Scientist: The target is a DNA-binding transcriptional regulator of the MerR family, from Actinomycetes: MSFYSPAQVSEETGFSIDTLRYYEKIGLLPDVGRTAGGRRRFSDDNLNLLRLLRCLRDTGMPIADMLRFVQLLRAGEERRRERLAVLREHDRRVSEQIARLREHQRLIRHKIDVYERAGCAPGS

The starting design is a 93-residue minibinder: SSEELVAEIESLAEQAASLMEKIAEKRREIAEAGEDEDDDEELSDLKAELEHKLQDLRFAMERLAAQGDEELYVSVRSRVADILAPGMAAFLQ

In silico complex, binder last:
Amino acid sequence: MSFYSPAQVSEETGFSIDTLRYYEKIGLLPDVGRTAGGRRRFSDDNLNLLRLLRCLRDTGMPIADMLRFVQLLRAGEERRRERLAVLREHDRRVSEQIARLREHQRLIRHKIDVYERAGCAPGS
Amino acid sequence: SSEELVAEIESLAEQAASLMEKIAEKRREIAEAGEDEDDDEELSDLKAELEHKLQDLRFAMERLAAQGDEELYVSVRSRVADILAPGMAAFLQ
């Protein structure tokens, strides 16, 4: 069983140490251990959850929904359907984001084409 | 729905404004006590909470923009700015 310091977790996950403390405080990151000196000691389970939270956060899941998901995760297998529903709704929102980004990308590419033609004769 | 998303946005903006005011008050308390802001754990927690609330607000505004109703988007953005203005002024002191 591996244990990690706050600095190691911060480097691995990209969350600041202040964010890790805040997540523990609000219940988003449960079961954080302590060293004999009182410093936070993170488990593999903590790190795996933080990787998922990073993914959910980076794709725009609100903190409230992330908290609800973690609460459902801790409630055990009886809540599996509810956890799945939260993730499916988020997946739908991510799909909409992807579609919008692709449409914006088409506009950007068109603008690039216009500038390239205006600044340079077609090559042969 | 649009109504639910707008309500969510306004609620997030109100919560962010409240946090900005709490941060400003906490900073005054620290200054009056002659203490260092960098050592205050409660201030650090409030700042982290504000950061995440502002990020939630940004994402919700992006979702509103994606609905394509430009008049609604501009109207809501203006209301958010009005909601945030008092707290922002206190926060930037």
């Amino acid at each position: 069983m591996s244990f990690y310091s706050p600095a190691q977790v911060s480097e691995e996950t990209g969350f600041s140490i202040d964010t890790l403390r805040y997540y523990e405080k609000i219940g988003l990151l449960p079961d954080v251990g302590r060293t004999a000196g009182g410093r936070r000691r993170f488990s593999d389970d903590n790190l795996n959850l933080l990787r998922l939270l990073r993914c959910l956060r980076d794709t725009g899941m609100p903190i409230a929904d992330m908290l609800r998901f973690v609460q459902l995760l801790r409630a055990g297998e009886e809540r599996r359907r509810e956890r799945l529903a939260v993730l499916r709704e988020h997946d739908r929102r991510v799909s909409e984001q992807i579609a919008r980004l692709r449409e914006h990308q088409r506009l950007i590419r068109h603008k690039i084409d216009v500038y390239e033609r205006a600044g340079c004769a077609p090559g042969s | 729905s649009s109504e639910e998303l707008v309500a969510e946005i306004e609620s997030l903006a109100e919560q962010a404004a409240s946090l900005m005011e709490k941060i400003a008050e906490k900073r005054r308390e620290i200054a009056e006590a002659g203490e260092d802001e960098d050592d205050d754990e409660e201030l650090s927690d409030l700042k982290a909470e504000l950061e995440h609330k502002l990020q939630d607000l940004r994402f919700a505004m992006e979702r509103l923009a994606a609905q394509g109703d430009e008049e609604l988007y501009v109207s809501v953005r203006s209301r958010v700015a009005d909601i945030l203005a008092p707290g922002m002024a206190a926060f930037l002191q």

How does it sit?

Colleague: It binds through its second helix. At one end, Glu41, Ser44 and Asp45 meet the target's Asp18, Arg21 and Lys25. Ala48 and Glu49 lie against target Tyr22, and His52 touches target Tyr23, Arg57 and Ile63. Further along, Asp56 and Phe59 rest on the target's Gly60–Pro62 loop. All structures and outcomes here are computed predictions, not laboratory measurements.

Scientist: What happens with Glu29 to Lys and Ala48 to Ile?

Colleague: Predicted affinity rises sharply, and this design becomes the running best. Ala48 reached only target Tyr22, while the larger, branched isoleucine also packs against target Asp18. Position 29, on the first helix, makes no lasting contact either way. Better filling at 48 is the likely cause, though the substitutions are not tested separately.

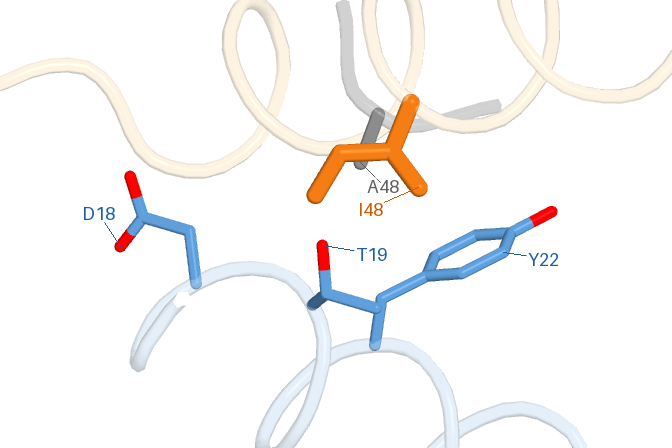
Ala48 to Ile near target Asp18, Thr19 and Tyr22, with the old side chain gray, the new one orange and target residues blue. Each close-up shows one of several predicted models, with close polar atoms joined by dashes; the text goes by what most predictions agree on, which may be fewer bonds.

Scientist: And Glu51 to Tyr, His52 to Met and Ala66 to Asp?

Colleague: Predicted affinity is about unchanged, so the running best stays. Tyr51 gives up a salt bridge to target Arg57. Met52 loses histidine's hydrogen bond to target Tyr23 but lies against target Tyr22 and Ile63. Asp66 gains a salt bridge to target Arg100. Gains and losses may cancel.

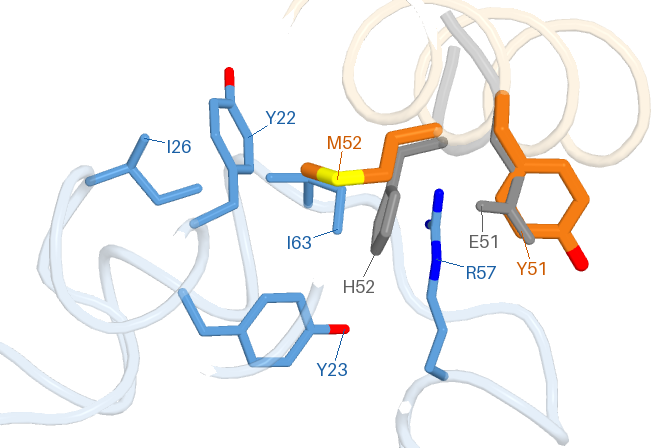
His52 to Met and Glu51 to Tyr, with target Tyr22, Tyr23, Arg57 and Ile63.

Scientist: What about Leu12 to Phe with Gln55 to His?

Colleague: Predicted affinity increases, and both are carried forward. Leu12 had no regular partner, but phenylalanine reaches from the first helix to target Pro62, and aromatic rings pack well on proline. His55 keeps glutamine's packing and backbone hydrogen bond with target Arg57, while dropping another hydrogen bond to it. The new proline contact plausibly explains the gain.

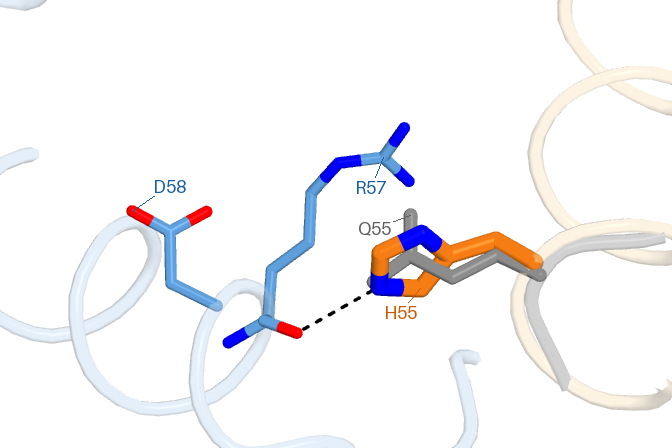
Gln55 to His beside target Arg57 and Asp58.

Scientist: His52 to Tyr and Lys53 to Glu?

Colleague: Predicted affinity falls, and neither is kept. Like histidine, Tyr52 hydrogen-bonds to target Tyr23 and Arg57 and packs against them and Ile63. Glu53 loses only lysine's faint touch on target Ile63. The contacts don't explain this drop.

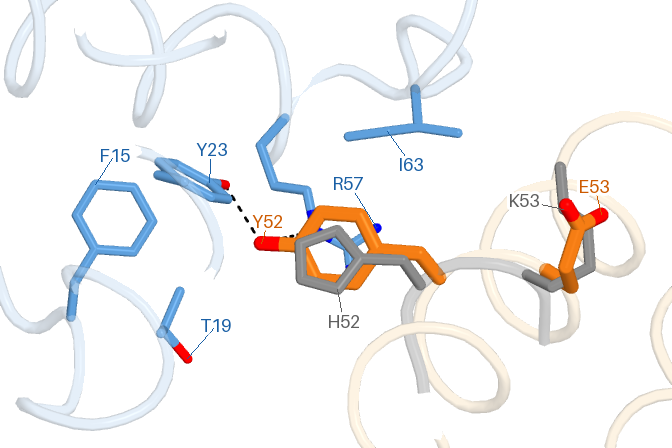
His52 to Tyr and Lys53 to Glu, with target Tyr23, Arg57 and Ile63.

Scientist: How do Glu41 to Gln and Asp56 to Phe fare?

Colleague: They bring a steep fall in predicted affinity and are dropped. Neutral Gln41 still lies against target Arg21 but cannot form the salt bridge. Phe56 stays on target Pro62 but cannot accept aspartate's hydrogen bond from the backbone of target Ile63. Binder Ser44 also loses its hydrogen bonds, so polar anchors seem to loosen in both regions.

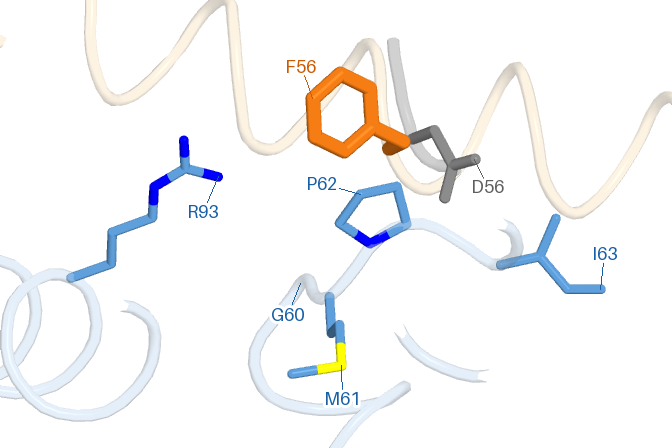
Asp56 to Phe beside target Gly60, Met61, Pro62 and Ile63.

Scientist: Suppose we take Glu41 to Lys and Arg63 to Lys.

Colleague: Predicted affinity decreases greatly, leaving the running best in place. Lys41 puts a positive charge against target Arg21, where glutamate made a salt bridge. The binder's Arg63 packed on target Arg93 despite their like charges, and lysine lets go of it. I suspect the charge reversal most.

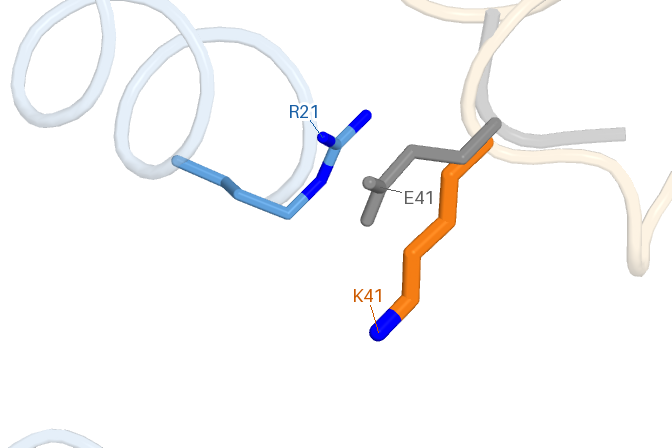
Glu41 to Lys next to target Arg21.

Scientist: What do Lys53 to Leu and Phe59 to Asp do?

Colleague: Predicted affinity falls a long way, so both are discarded. Phe59 covered target Thr59 and Gly60, whereas aspartate only grazes Gly60. Glycine leaves the backbone exposed, which probably suits a flat ring better than a small charged group. Leu53 makes no lasting contact. The binder also loses Phe12's hold on target Pro62 and the hydrogen bonds from His52 and His55 to target Arg57.

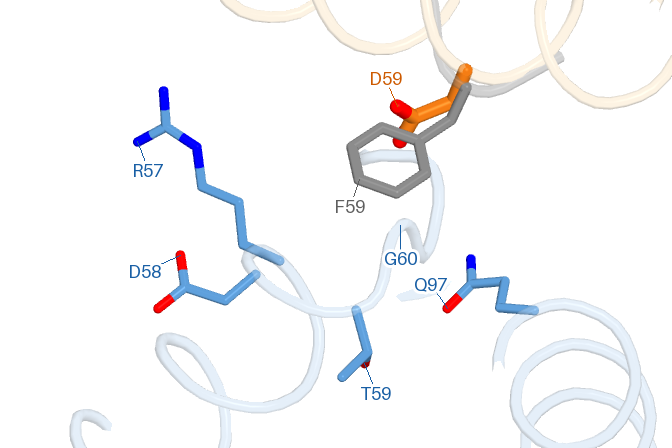
Phe59 to Asp near target Arg57, Asp58, Thr59 and Gly60.

Scientist: And Asp45 to Trp with Phe59 to Ala?

Colleague: There is a large decrease in predicted affinity, and the design is set aside. The binder cannot be placed reliably, so the new contacts are unknown. Asp45 had paired with target Arg21 and Lys25 and leaned on Tyr22, while Phe59 covered the target loop. Removing both the charge and the ring may leave too little to fix the helix.

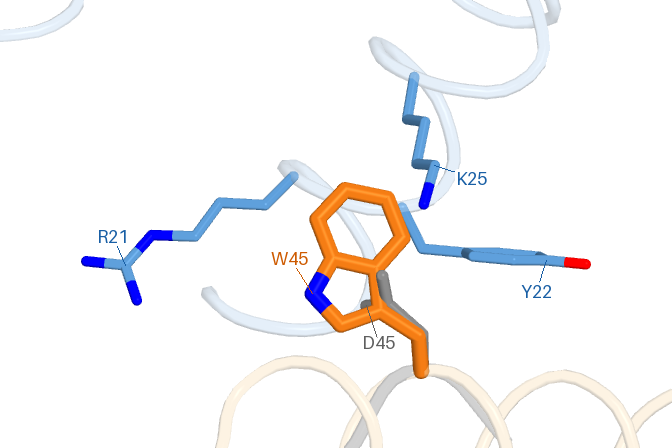
Asp45 to Trp with target Arg21, Tyr22 and Lys25.

Scientist: What about Glu8 to Asp and Asp56 to Trp?

Colleague: Predicted affinity decreases, and the running best stands. Trp56 packs on target Pro62 but, like phenylalanine, forfeits the backbone hydrogen bond to target Ile63. Binder Phe12 loses that proline, and the shorter Asp8 loses glutamate's light touch on it. Bulk at 56 appears to be a poor substitute for the hydrogen bond.

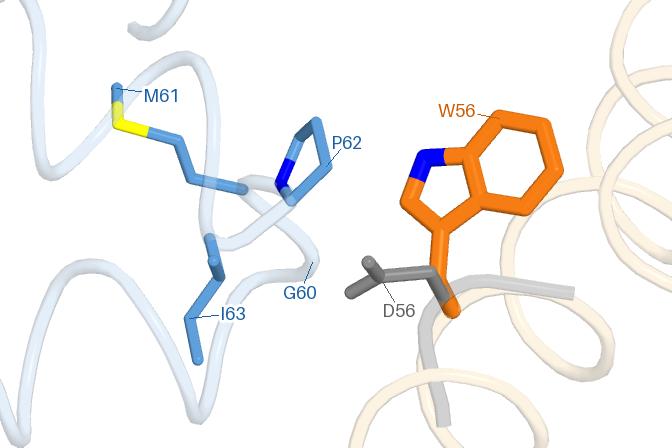
Asp56 to Trp beside target Gly60, Met61, Pro62 and Ile63.

Scientist: Ile48 to Thr, His55 to Ser and Ser78 to Gly?

Colleague: With these, predicted affinity falls, and none is retained. Thr48 keeps target Tyr22 but trades Asp18 for Thr19. Ser55 loses both the packing and the hydrogen bond with target Arg57. Position 78, on the third helix, stays out of contact, though glycine can destabilize a helix. Any of the three could contribute.

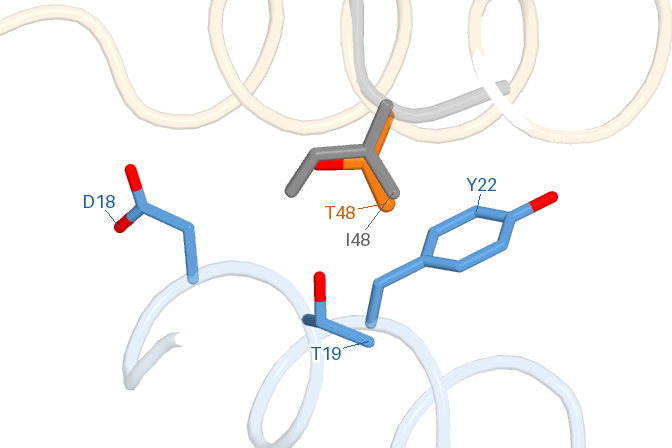
Ile48 to Thr near target Asp18, Thr19 and Tyr22.

Scientist: How about Ile48 to Met and Phe59 to Tyr?

Colleague: Predicted affinity falls steeply, so we keep the running best. Met48, like threonine, shifts from target Asp18 to Thr19, and binder Ser44 loses its hydrogen bond to Asp18. Tyr59 preserves the loop packing and even adds a hydrogen bond to the backbone of target Asp58. Isoleucine's shape may matter, but these contacts hardly account for so large a loss.

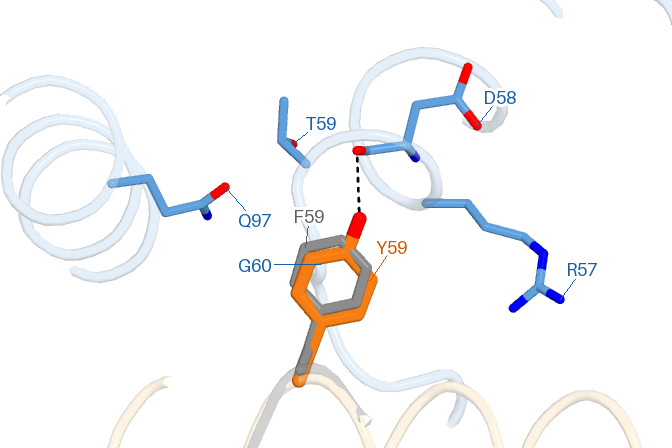
Phe59 to Tyr near target Arg57, Asp58, Thr59 and Gly60.

Scientist: Then Glu49 to Leu, Glu51 to Asp and Ala66 to Gly?

Colleague: Predicted affinity rises, making this the running best. Glu51 had been only brushing target Arg57, whereas the shorter aspartate forms a salt bridge with it. Leu49 skims target Tyr22 as glutamate did, and Gly66 comes just within reach of target Arg100. The salt bridge is the clearest candidate, although nothing isolates it.

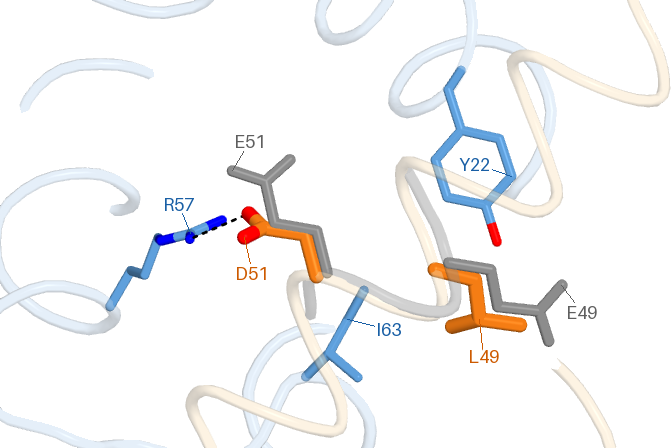
Glu51 to Asp and Glu49 to Leu, with target Tyr22, Arg57 and Ile63.

Scientist: What of Ala17 to Ser, Lys26 to Gln and Glu42 to Asp?

Colleague: Predicted affinity holds roughly steady, and they are not adopted. Positions 17 and 26, on the first helix, have no stable contact before or after, and Asp42 adds only a glancing one with target Lys25. That fits mild changes outside the main interface.

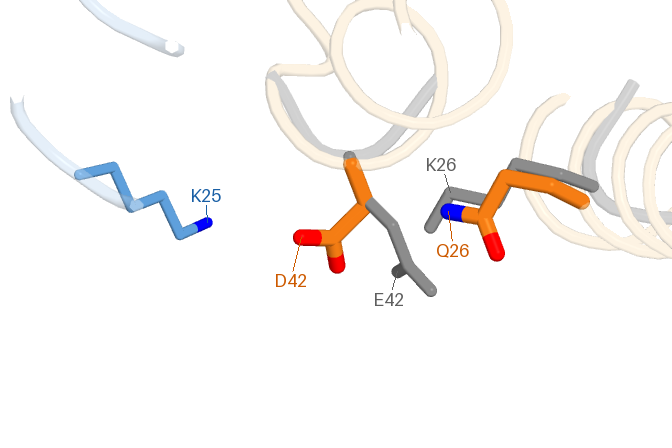
Glu42 to Asp and Lys26 to Gln, with target Lys25.

Scientist: And Glu41 to Asp, Ser44 to Trp and Arg63 to Asp?

Colleague: The result is a decrease in predicted affinity, so these go no further. Asp41 keeps the charge but seems too short, losing glutamate's salt bridges to target Arg21 and Lys25. Trp44 swaps serine's hydrogen bonds to target Asp18 and Arg21 for packing on Asp18. Asp63 replaces a like-charge contact with salt bridges to target Arg93 and Arg100, which apparently cannot compensate.

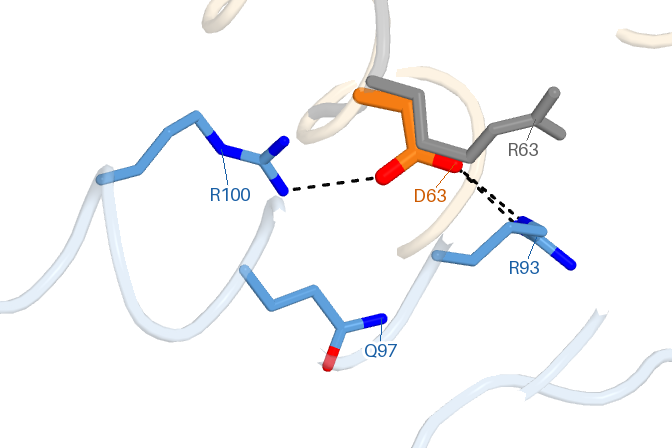
Arg63 to Asp near target Arg93, Gln97 and Arg100.

Scientist: What happens with Ser44 to Lys, His52 to Tyr and Gly66 to Ile?

Colleague: Predicted affinity decreases, and the running best is unchanged. Lys44 forms a salt bridge with target Asp18 but gives up serine's hydrogen bonds to both Asp18 and Arg21. Tyr52 keeps its packing but here lacks the hydrogen bond to target Arg57. Ile66 adds packing on target Glu96 and Arg100. The lost hydrogen bonds may outweigh those additions.

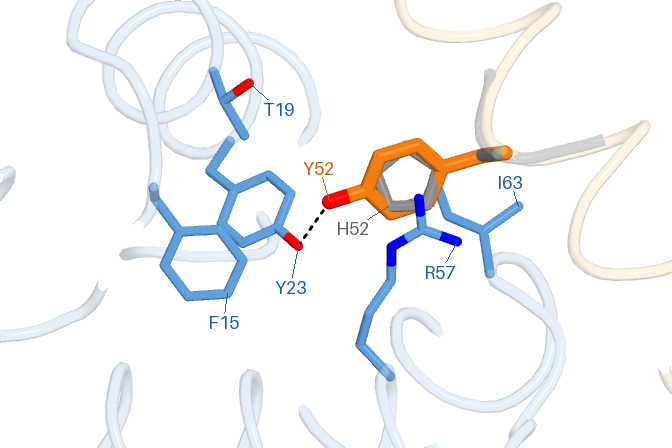
His52 to Tyr among target Tyr23, Arg57 and Ile63.

Scientist: And Glu41 to Ala, Asp56 to Ser and Gly66 to Asp?

Colleague: Predicted affinity falls, and they are rejected. Ala41 no longer reaches target Arg21 or Lys25. Ser56 scarcely meets target Pro62 and misses the backbone of target Ile63. Binder Asp66 and Glu62 both gain salt bridges to target Arg100, but these look like a poor exchange for the acids at 41 and 56.

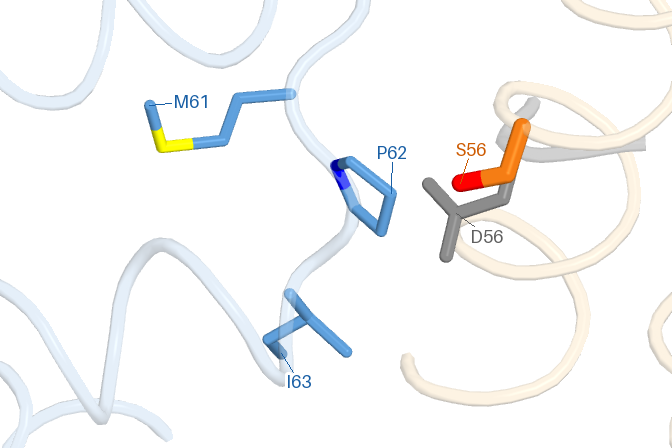
Asp56 to Ser beside target Met61, Pro62 and Ile63.

Scientist: Which design is best overall?

Colleague: The one combining Leu12 to Phe, Glu29 to Lys, Ala48 to Ile, Glu49 to Leu, Glu51 to Asp, Gln55 to His and Ala66 to Gly. Its predicted affinity is far above the starting design's, and its interface is modelled with confidence.

Its sequence is: SSEELVAEIESFAEQAASLMEKIAEKRRKIAEAGEDEDDDEELSDLKILLDHKLHDLRFAMERLAGQGDEELYVSVRSRVADILAPGMAAFLQ

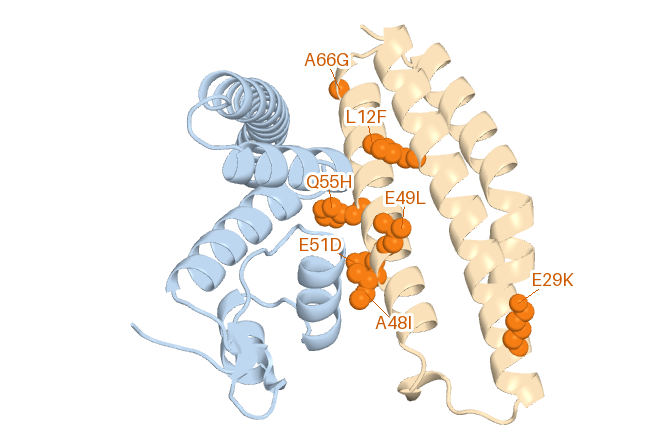
The whole final complex, with the target pale blue, the binder pale orange and side chains that differ from the start as orange spheres.

Scientist: So what does this target want from a binder?

Colleague: The predictions favor a helix with well-placed acids and fitted packing, though every substitution is judged alongside others. Facing target Asp18, Arg21 and Lys25, they favor a long acid at 41, a small hydrogen-bonding serine at 44 and aspartate at 45. Branched, hydrophobic Ile48 suits target Tyr22. Around target Arg57, they favor Asp51 for a salt bridge and histidines at 52 and 55 for packing and hydrogen bonds. At the target loop, they favor phenylalanines at 12 and 59, with Asp56 bonding to the backbone of target Ile63.

They argue against neutralizing, shortening or reversing the charge at 41, adding bulk at 44 or 56, putting tyrosine at 52, and replacing Ile48 or Phe59, even with similar residues. New salt bridges to target Arg93 or Arg100 bring no net predicted gain when those central contacts are given up.